# Reshaping a minibinder against an SprT-like protein

The surface covered by this 63-residue minibinder lay on the SprT-like domain-containing protein of Jiulongibacter sediminis. It comprised the start of the chain, a face of the first helix and two neighbouring patches.

Target: MTSKEILEDLRQSFLREQKALGIHTALGSLLRTFELSHPNFEGFIFRPAETKSLVLTTEGKFGVDDKQQIRVPENILDFPLSYTIHLLFHEFIHIRQRATPNFSASRPLREFEAYFAGLFSPNRPVIPLSEHLREQFLAAIEKYYQQMTEEEKATVQDKYDLAQKRWPESGDPRFLT

Starting binder: SNLTVPQKRAKAWRLALIGHAQVPPEAMERPARLMKRAGGISKMTDADLDEVLALLKEVRDAQ

Predicted complex (target, then binder):
């Protein structure tokens, strides 16, 4: 089986589980399979089905012990797993950021770090990013870097320089969050 | 083994995805053929899962 066939087999397995046991159970199995977890994660909130794009949002207060939920469309399992898993990883980075003591990063810095982790973290999902999704993540890194103050830019300069080389290597331990 | 069949499937999915991402395609031919013959990891028996996990571990350890 190819990587694409494995992901489709797995997606169909989650869809069968959703039908038999409900979407909360199926998404729980998905998170366990890809090792996506955090003590403050409380579960999913659902919005109506979407047909064009998949948008996920982390919902909750900033605080070390504050509970977080991820808002997703009710048809989330109709989207390719390669796309869905990378977006969920990005949201779990936000959950970790919100739970970090004394974390005071601006929105541009938080988004930069989350997209950077999606490309370079050794803990990123085992699923390869498509070339299209990789370019979207690189474009987001550039966008949020440019929104930073000069002081903020200095704190991430090594990461930005690595991203400018266009993802030539697997995750680098120097950039783990 | 002390893994349940669902746990073996989850591990097989993870190791197969890692292998396809990091290992030359020729090294994945044996485990990929076994998974395809079974009709996918979701269709593998407990014995099939033990066999494919051994193959995937061998591929990983050869790196």
């Amino acid at each position: 089986m190819t990587s694409k066939e494995i992901l489709e087999d797995l997606r169909q397995s989650f869809l069968r589980e959703q039908k038999a046991l409900g979407i909360h159970t199926a998404l729980g199995s998905l998170l366990r399979t890809f090792e996506l977890s955090h003590p403050n994660f409380e579960g999913f909130i659902f919005r109506p089905a979407e047909t064009k794009s998949l948008v996920l949002t982390t919902e909750g207060k900033f605080g070390v012990d504050d509970k977080q939920q991820i808002r997703v469309p009710e048809n989330i399992l109709d989207f390719p797993l390669s796309y869905t898993i990378h977006l969920l990883f990005h949201e779990f980075i936000h959950i970790r950021q919100r739970a970090t003591p004394n974390f005071s990063a601006s929105r541009p810095l938080r988004e930069f770090e989350a997209y950077f982790a999606g490309l370079f973290s050794p803990n990123r999902p085992v699923i390869p990013l498509s070339e299209h999704l990789r370019e979207q993540f690189l474009a987001a890194i550039e966008k949020y870097y440019q929104q930073m103050t000069e002081e903020e830019k200095a704190t991430v300069q090594d990461k930005y320089d690595l991203a400018q080389k266009r993802w030539p290597e697997s995750g680098d331990p120097r950039f783990l969050t | 083994s002390n893994l349940t069949v669902p746990q073996k499937r989850a591990k097989a999915w993870r190791l197969a995805l890692i292998g396809h991402a990091q290992v030359p395609p020729e090294a994945m031919e044996r485990p990929a053929r076994l998974m395809k013959r079974a009709g996918g990891i979701s269709k593998m028996t407990d014995a099939d899962l033990d066999e494919v996990l051994a193959l995937l571990k061998e591929v990983r350890d050869a790196q």

All structures and outcomes here are model predictions, unverified by experiment. Each variant was built from, and compared with, the best design so far, called the baseline.

## 1. R14→E

R14, in the binder's first helix, rested against target E35. The R14→E variant was predicted to bind more weakly than the baseline. Glutamate brought a negative charge close to E35, probably replacing attraction with repulsion.

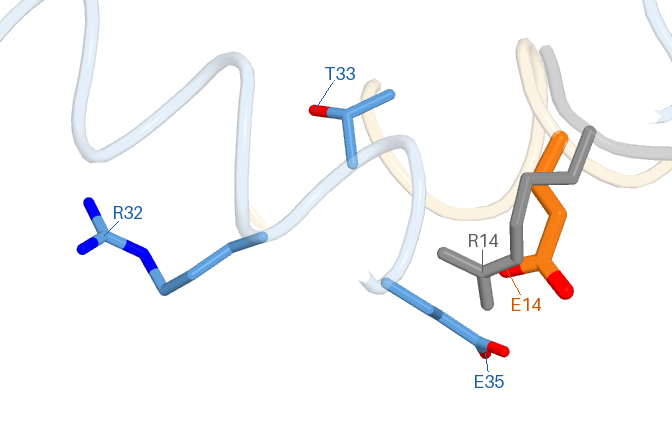
R14→E near target R32, T33 and E35, with the old side chain gray, the new one orange and target residues blue. The close-ups each come from a single predicted structure, whose polar contacts are dashed; a bond that most other predictions lack is treated as absent in the text.

## 2. W13→R

The adjacent W13 hydrogen-bonded to target D9 and lay against L10 and S13. Carrying arginine, the binder was probably weaker. R13 formed a salt bridge with D9 and touched I6 and L10, but binder I41 and S42 lost their backbone hydrogen bonds to D9, which may have outweighed the gains.

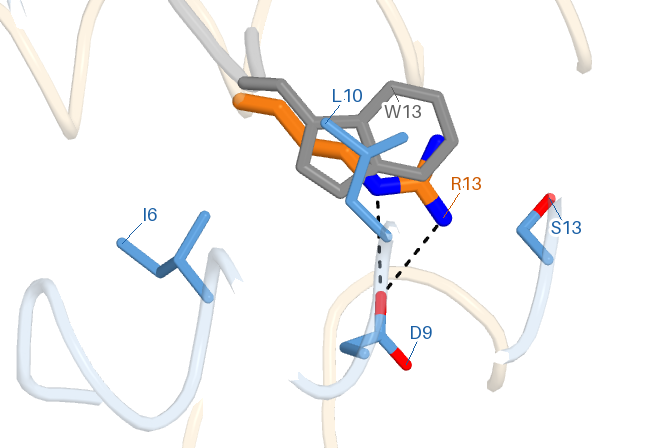
W13→R with target I6, D9, L10 and S13.

## 3. A16→Q and K36→A

A16 in the first helix grazed target I6, and K36 in the second grazed target M1. In predicted binding, the pair of changes fell far short of the baseline. The model could not place the binder reliably, and neither change could be blamed individually.

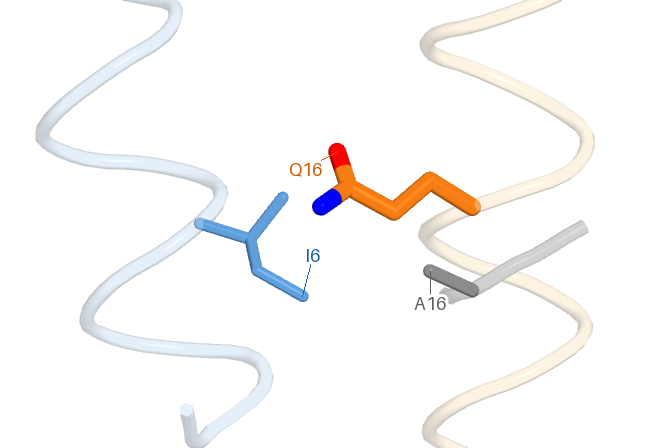
A16→Q beside target I6.

## 4. H20→L

H20, in the first helix, hydrogen-bonded to the backbone of target M1 and contacted T2 and S3. The binder with leucine was a comparable hit in the model. L20 kept only the T2 contact, suggesting that the hydrogen bond was dispensable or offset by small packing gains elsewhere.

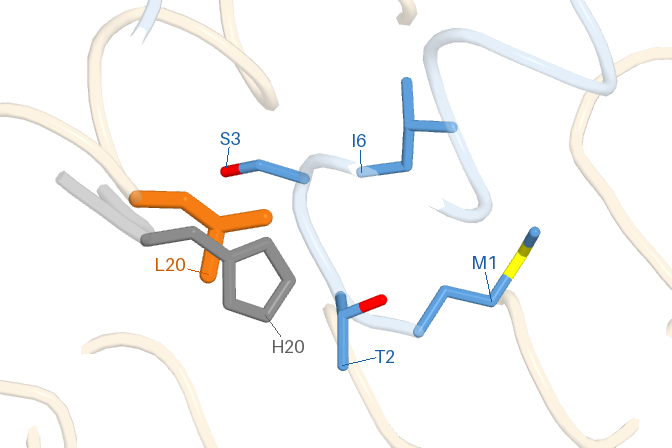
H20→L with target M1, T2, S3 and I6.

## 5. S42→H

S42, in a binder loop, hydrogen-bonded to target D9 through both backbone and side chain. The histidine variant was about level with the baseline in predicted binding. H42 preserved both bonds and reached target R16, an extra contact that apparently added little.

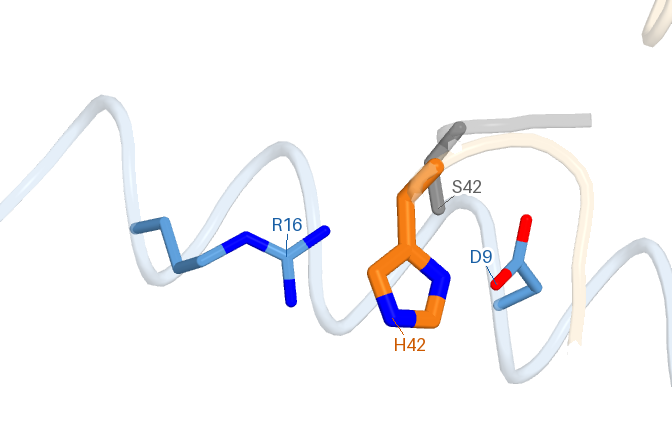
S42→H with target D9 and R16.

## 6. S42→E

Glutamate next replaced the same serine and its D9-bonding hydroxyl. Carrying this change, the binder was likely weaker. E42 kept the backbone bond and formed a salt bridge with target R16, but lost the side-chain bond to D9. A hydrogen-bond donor seemed to suit this acidic neighbour better than another carboxylate.

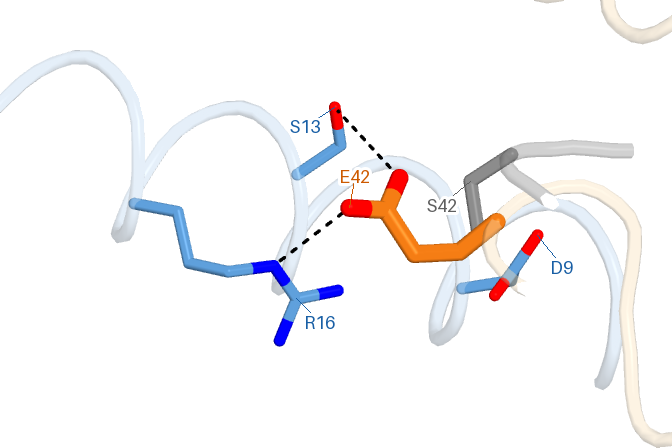
S42→E with target D9, S13 and R16.

## 7. W13→Y

Tyrosine replaced the tryptophan that met target D9, L10 and S13. In predicted binding, this change far outperformed the baseline, and it was carried forward. Y13 hydrogen-bonded to D9 and lay against I6 and L10, while binder R14 gained contact with target T33. The smaller ring probably fitted better and, unlike arginine, left the loop's bonds to D9 intact.

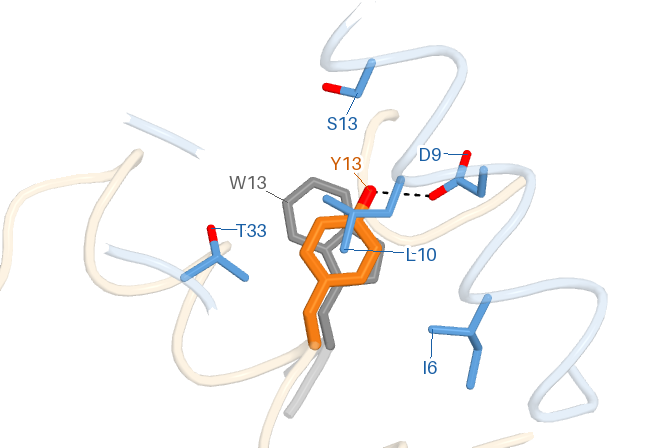
W13→Y with target I6, D9, L10, S13 and T33.

## 8. I18→E and H20→I

In the first helix, I18 touched target V126, while H20 bonded to the M1 backbone and touched T2. The binder with both changes was a stronger predicted hit and became the baseline. E18 still touched V126, and I20 spread across T2, S3 and I6, although binder A32 lost a backbone bond to M1. Broader nonpolar packing may have helped, but the two contributions were not separated.

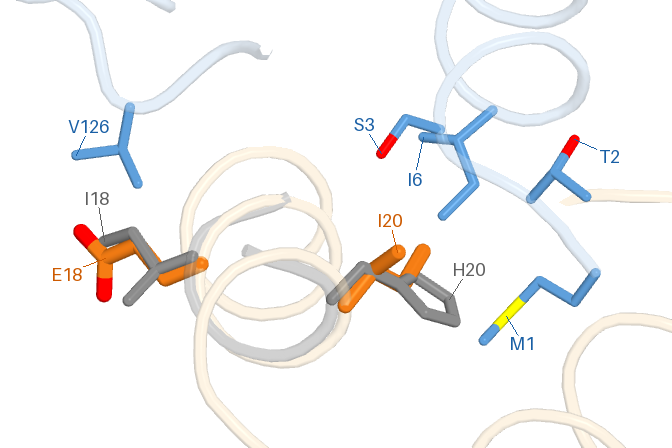
I18→E and H20→I with target M1, T2, S3, I6 and V126.

## 9. I41→E

Loop residue I41 hydrogen-bonded to target D9 through its backbone. The glutamate variant was predicted to be much weaker. E41 made no lasting contact, the binder shifted, and Y13 and R14 lost their hydrogen bonds to the target. The charge may have been repelled by D9, or the isoleucine may have supported the loop.

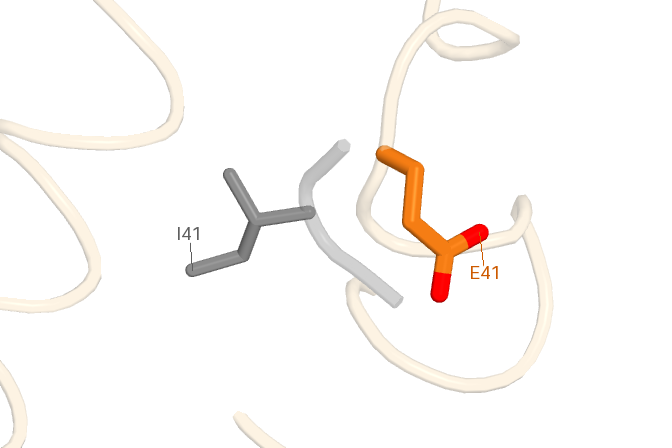
I41→E, with the old binder laid onto the new pose and no target residue close enough to draw.

## 10. L17→N and I20→H

L17, in the first helix, nestled among target S3, I6, L7 and F34, and I20 covered T2, S3 and I6. Carrying both changes, the binder was probably far weaker. No dependable binding position emerged. Since earlier designs had tolerated H20, polar asparagine in a hydrophobic patch was the likelier cause, though it was not tested alone.

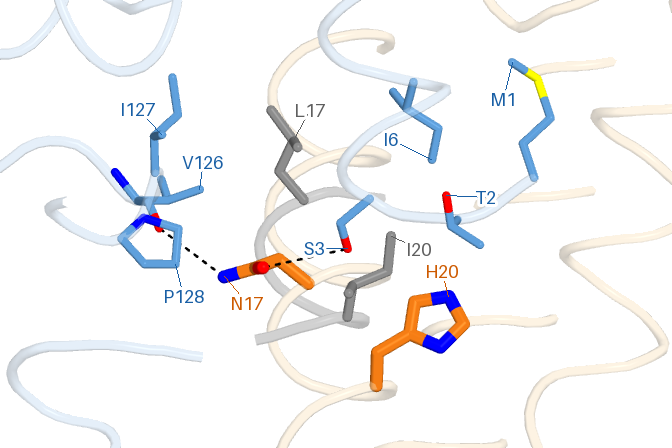
L17→N and I20→H with target M1, T2, S3, I6, V126, I127 and P128.

## 11. A16→I

This time A16, which only brushed target I6, was changed alone. In predicted binding, isoleucine greatly underperformed the baseline. It too only brushed I6, while binder I20 lost target T2 and S3, and R14 lost its packing against T33. The added bulk may have disturbed the seating of the helix.

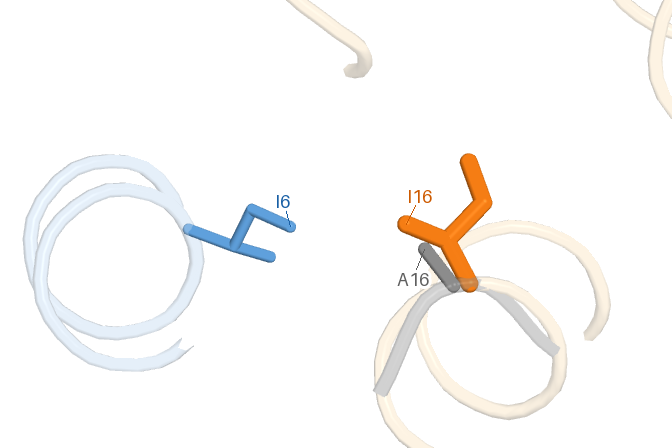
A16→I beside target I6.

## 12. A10→H

A10, in the first helix, sat against target T33. The binder with histidine was a much weaker hit in the model. H10 contacted target S29 instead, and binder R14 lost its hydrogen bond to the T33 backbone. The ring was probably too large for the alanine's space.

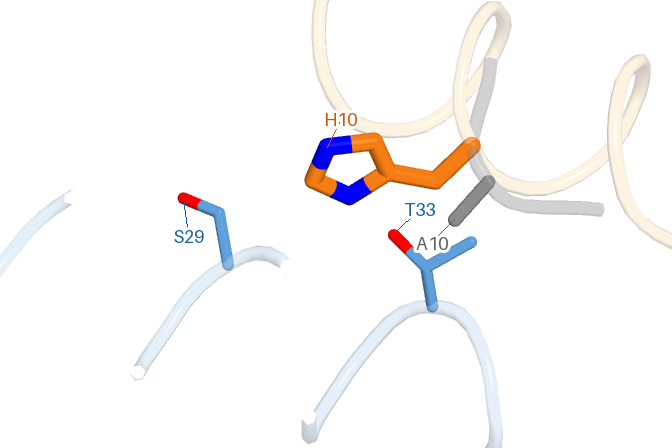
A10→H with target S29 and T33.

## 13. L17→I

An isomer replaced the leucine lying among target S3, I6, L7 and F34. The L17→I variant was predicted to bind far more weakly. I17 gave up S3 but reached target V126 and I127, and binder I20 lost T2. Hydrophobicity alone seemed insufficient: branching nearer the backbone may have spoiled the fit.

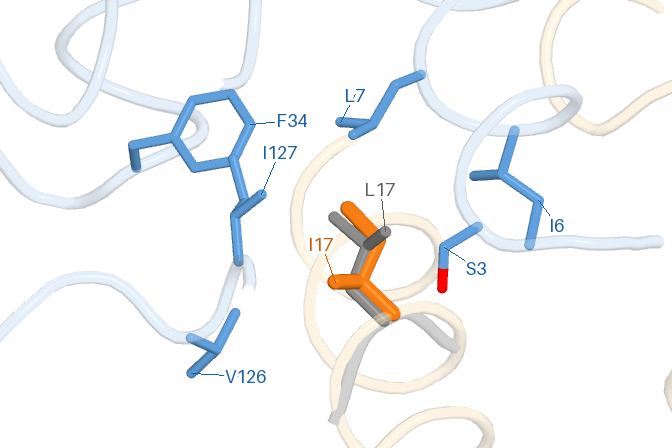
L17→I with target S3, I6, L7, F34, V126 and I127.

## 14. A16→T

Threonine replaced the alanine at the edge of target I6. Carrying it, the binder was probably no different in strength. T16 made fuller contact with I6 as binder I20 lost its own. Threonine is also branched but smaller than isoleucine, suggesting that size was the limit here.

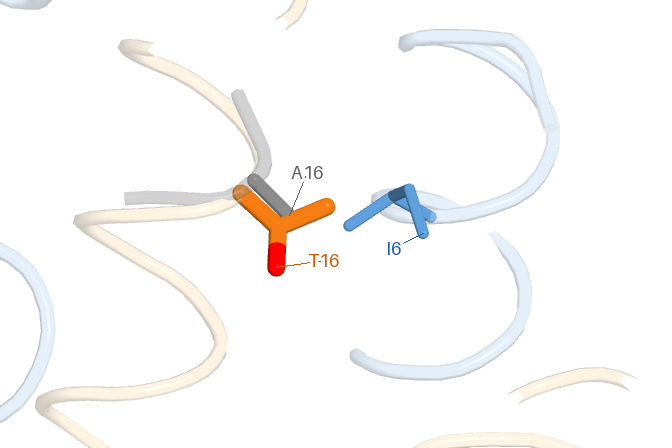
A16→T beside target I6.

## 15. M35→I

M35, in the binder's second helix, lay against target M1. In predicted binding, isoleucine outperformed the baseline, and it was kept. I35 retained the M1 contact, while binder I20 lost target I6. The contacts did not explain the gain, although a less flexible nonpolar side chain may have helped.

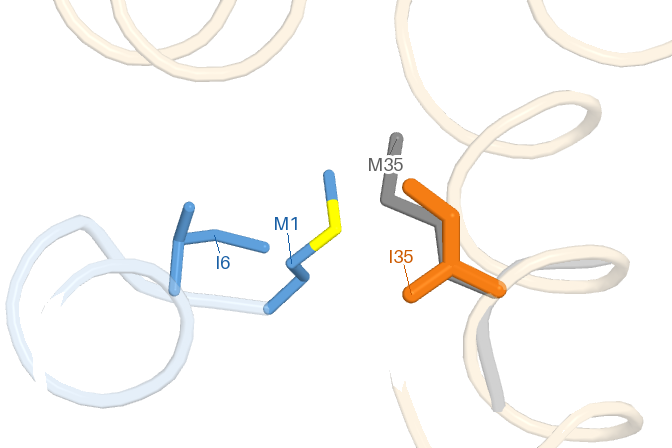
M35→I with target M1 and I6.

## 16. I35→K

Lysine then replaced the new isoleucine against target M1. This binder was a far weaker predicted hit. Its placement on the target became uncertain, perhaps because a charge suited this nonpolar contact poorly.

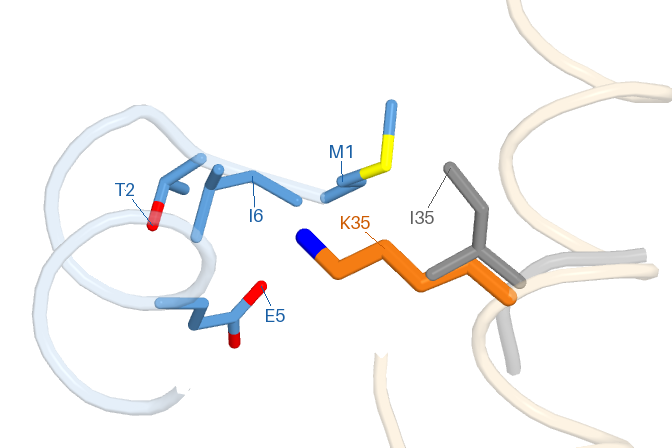
I35→K laid onto the earlier design's pose, with target M1, T2, E5 and I6.

## 17. A32→Y

A32, also in the second helix, touched target M1. The tyrosine variant was predicted to be weaker than the baseline. Y32 kept that contact but binder I20 lost its own with M1, so the ring may have crowded the end of the target chain.

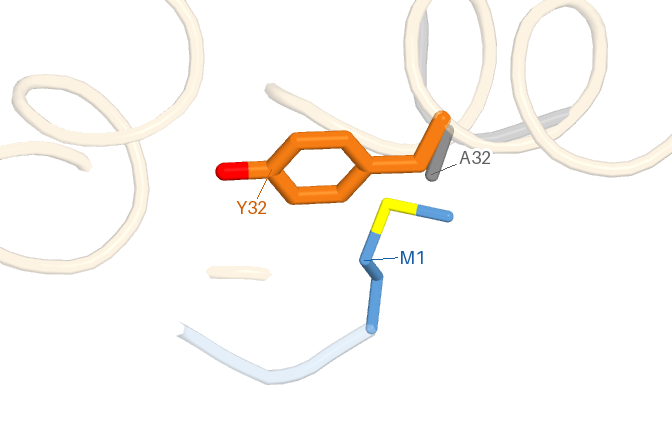
A32→Y beside target M1.

## The resulting design

The best design was variant 15, combining W13→Y, I18→E, H20→I and M35→I. It was predicted to bind far better than the starting binder, with a confidently modelled interface.

Final binder: SNLTVPQKRAKAYRLALEGIAQVPPEAMERPARLIKRAGGISKMTDADLDEVLALLKEVRDAQ

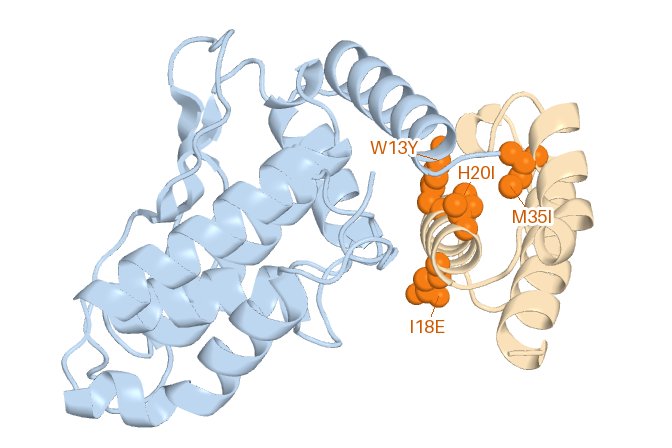
The final complex, with the target pale blue, the binder pale orange and side chains that differ from the start as orange spheres.

## What the target wanted

The predictions favored leucine at binder position 17, against target I6, L7 and F34, and hydrogen bonds to target D9 from Y13, the I41 and S42 backbones, and a donor side chain at 42. They also favored arginine at 14, which bonded to the target T33 backbone and formed a salt bridge with E35.

Around target M1, the preferred binder residues were isoleucine at 35 and alanine at 32. Isoleucine at 20 and glutamate at 18 were supported only as a pair.

The predictions argued against glutamate at binder positions 14, 41 and 42, arginine at 13, isoleucine at 17, lysine at 35, and bulky side chains at 10, 16 and 32. New salt bridges did not compensate when existing hydrogen bonds to target D9 were lost.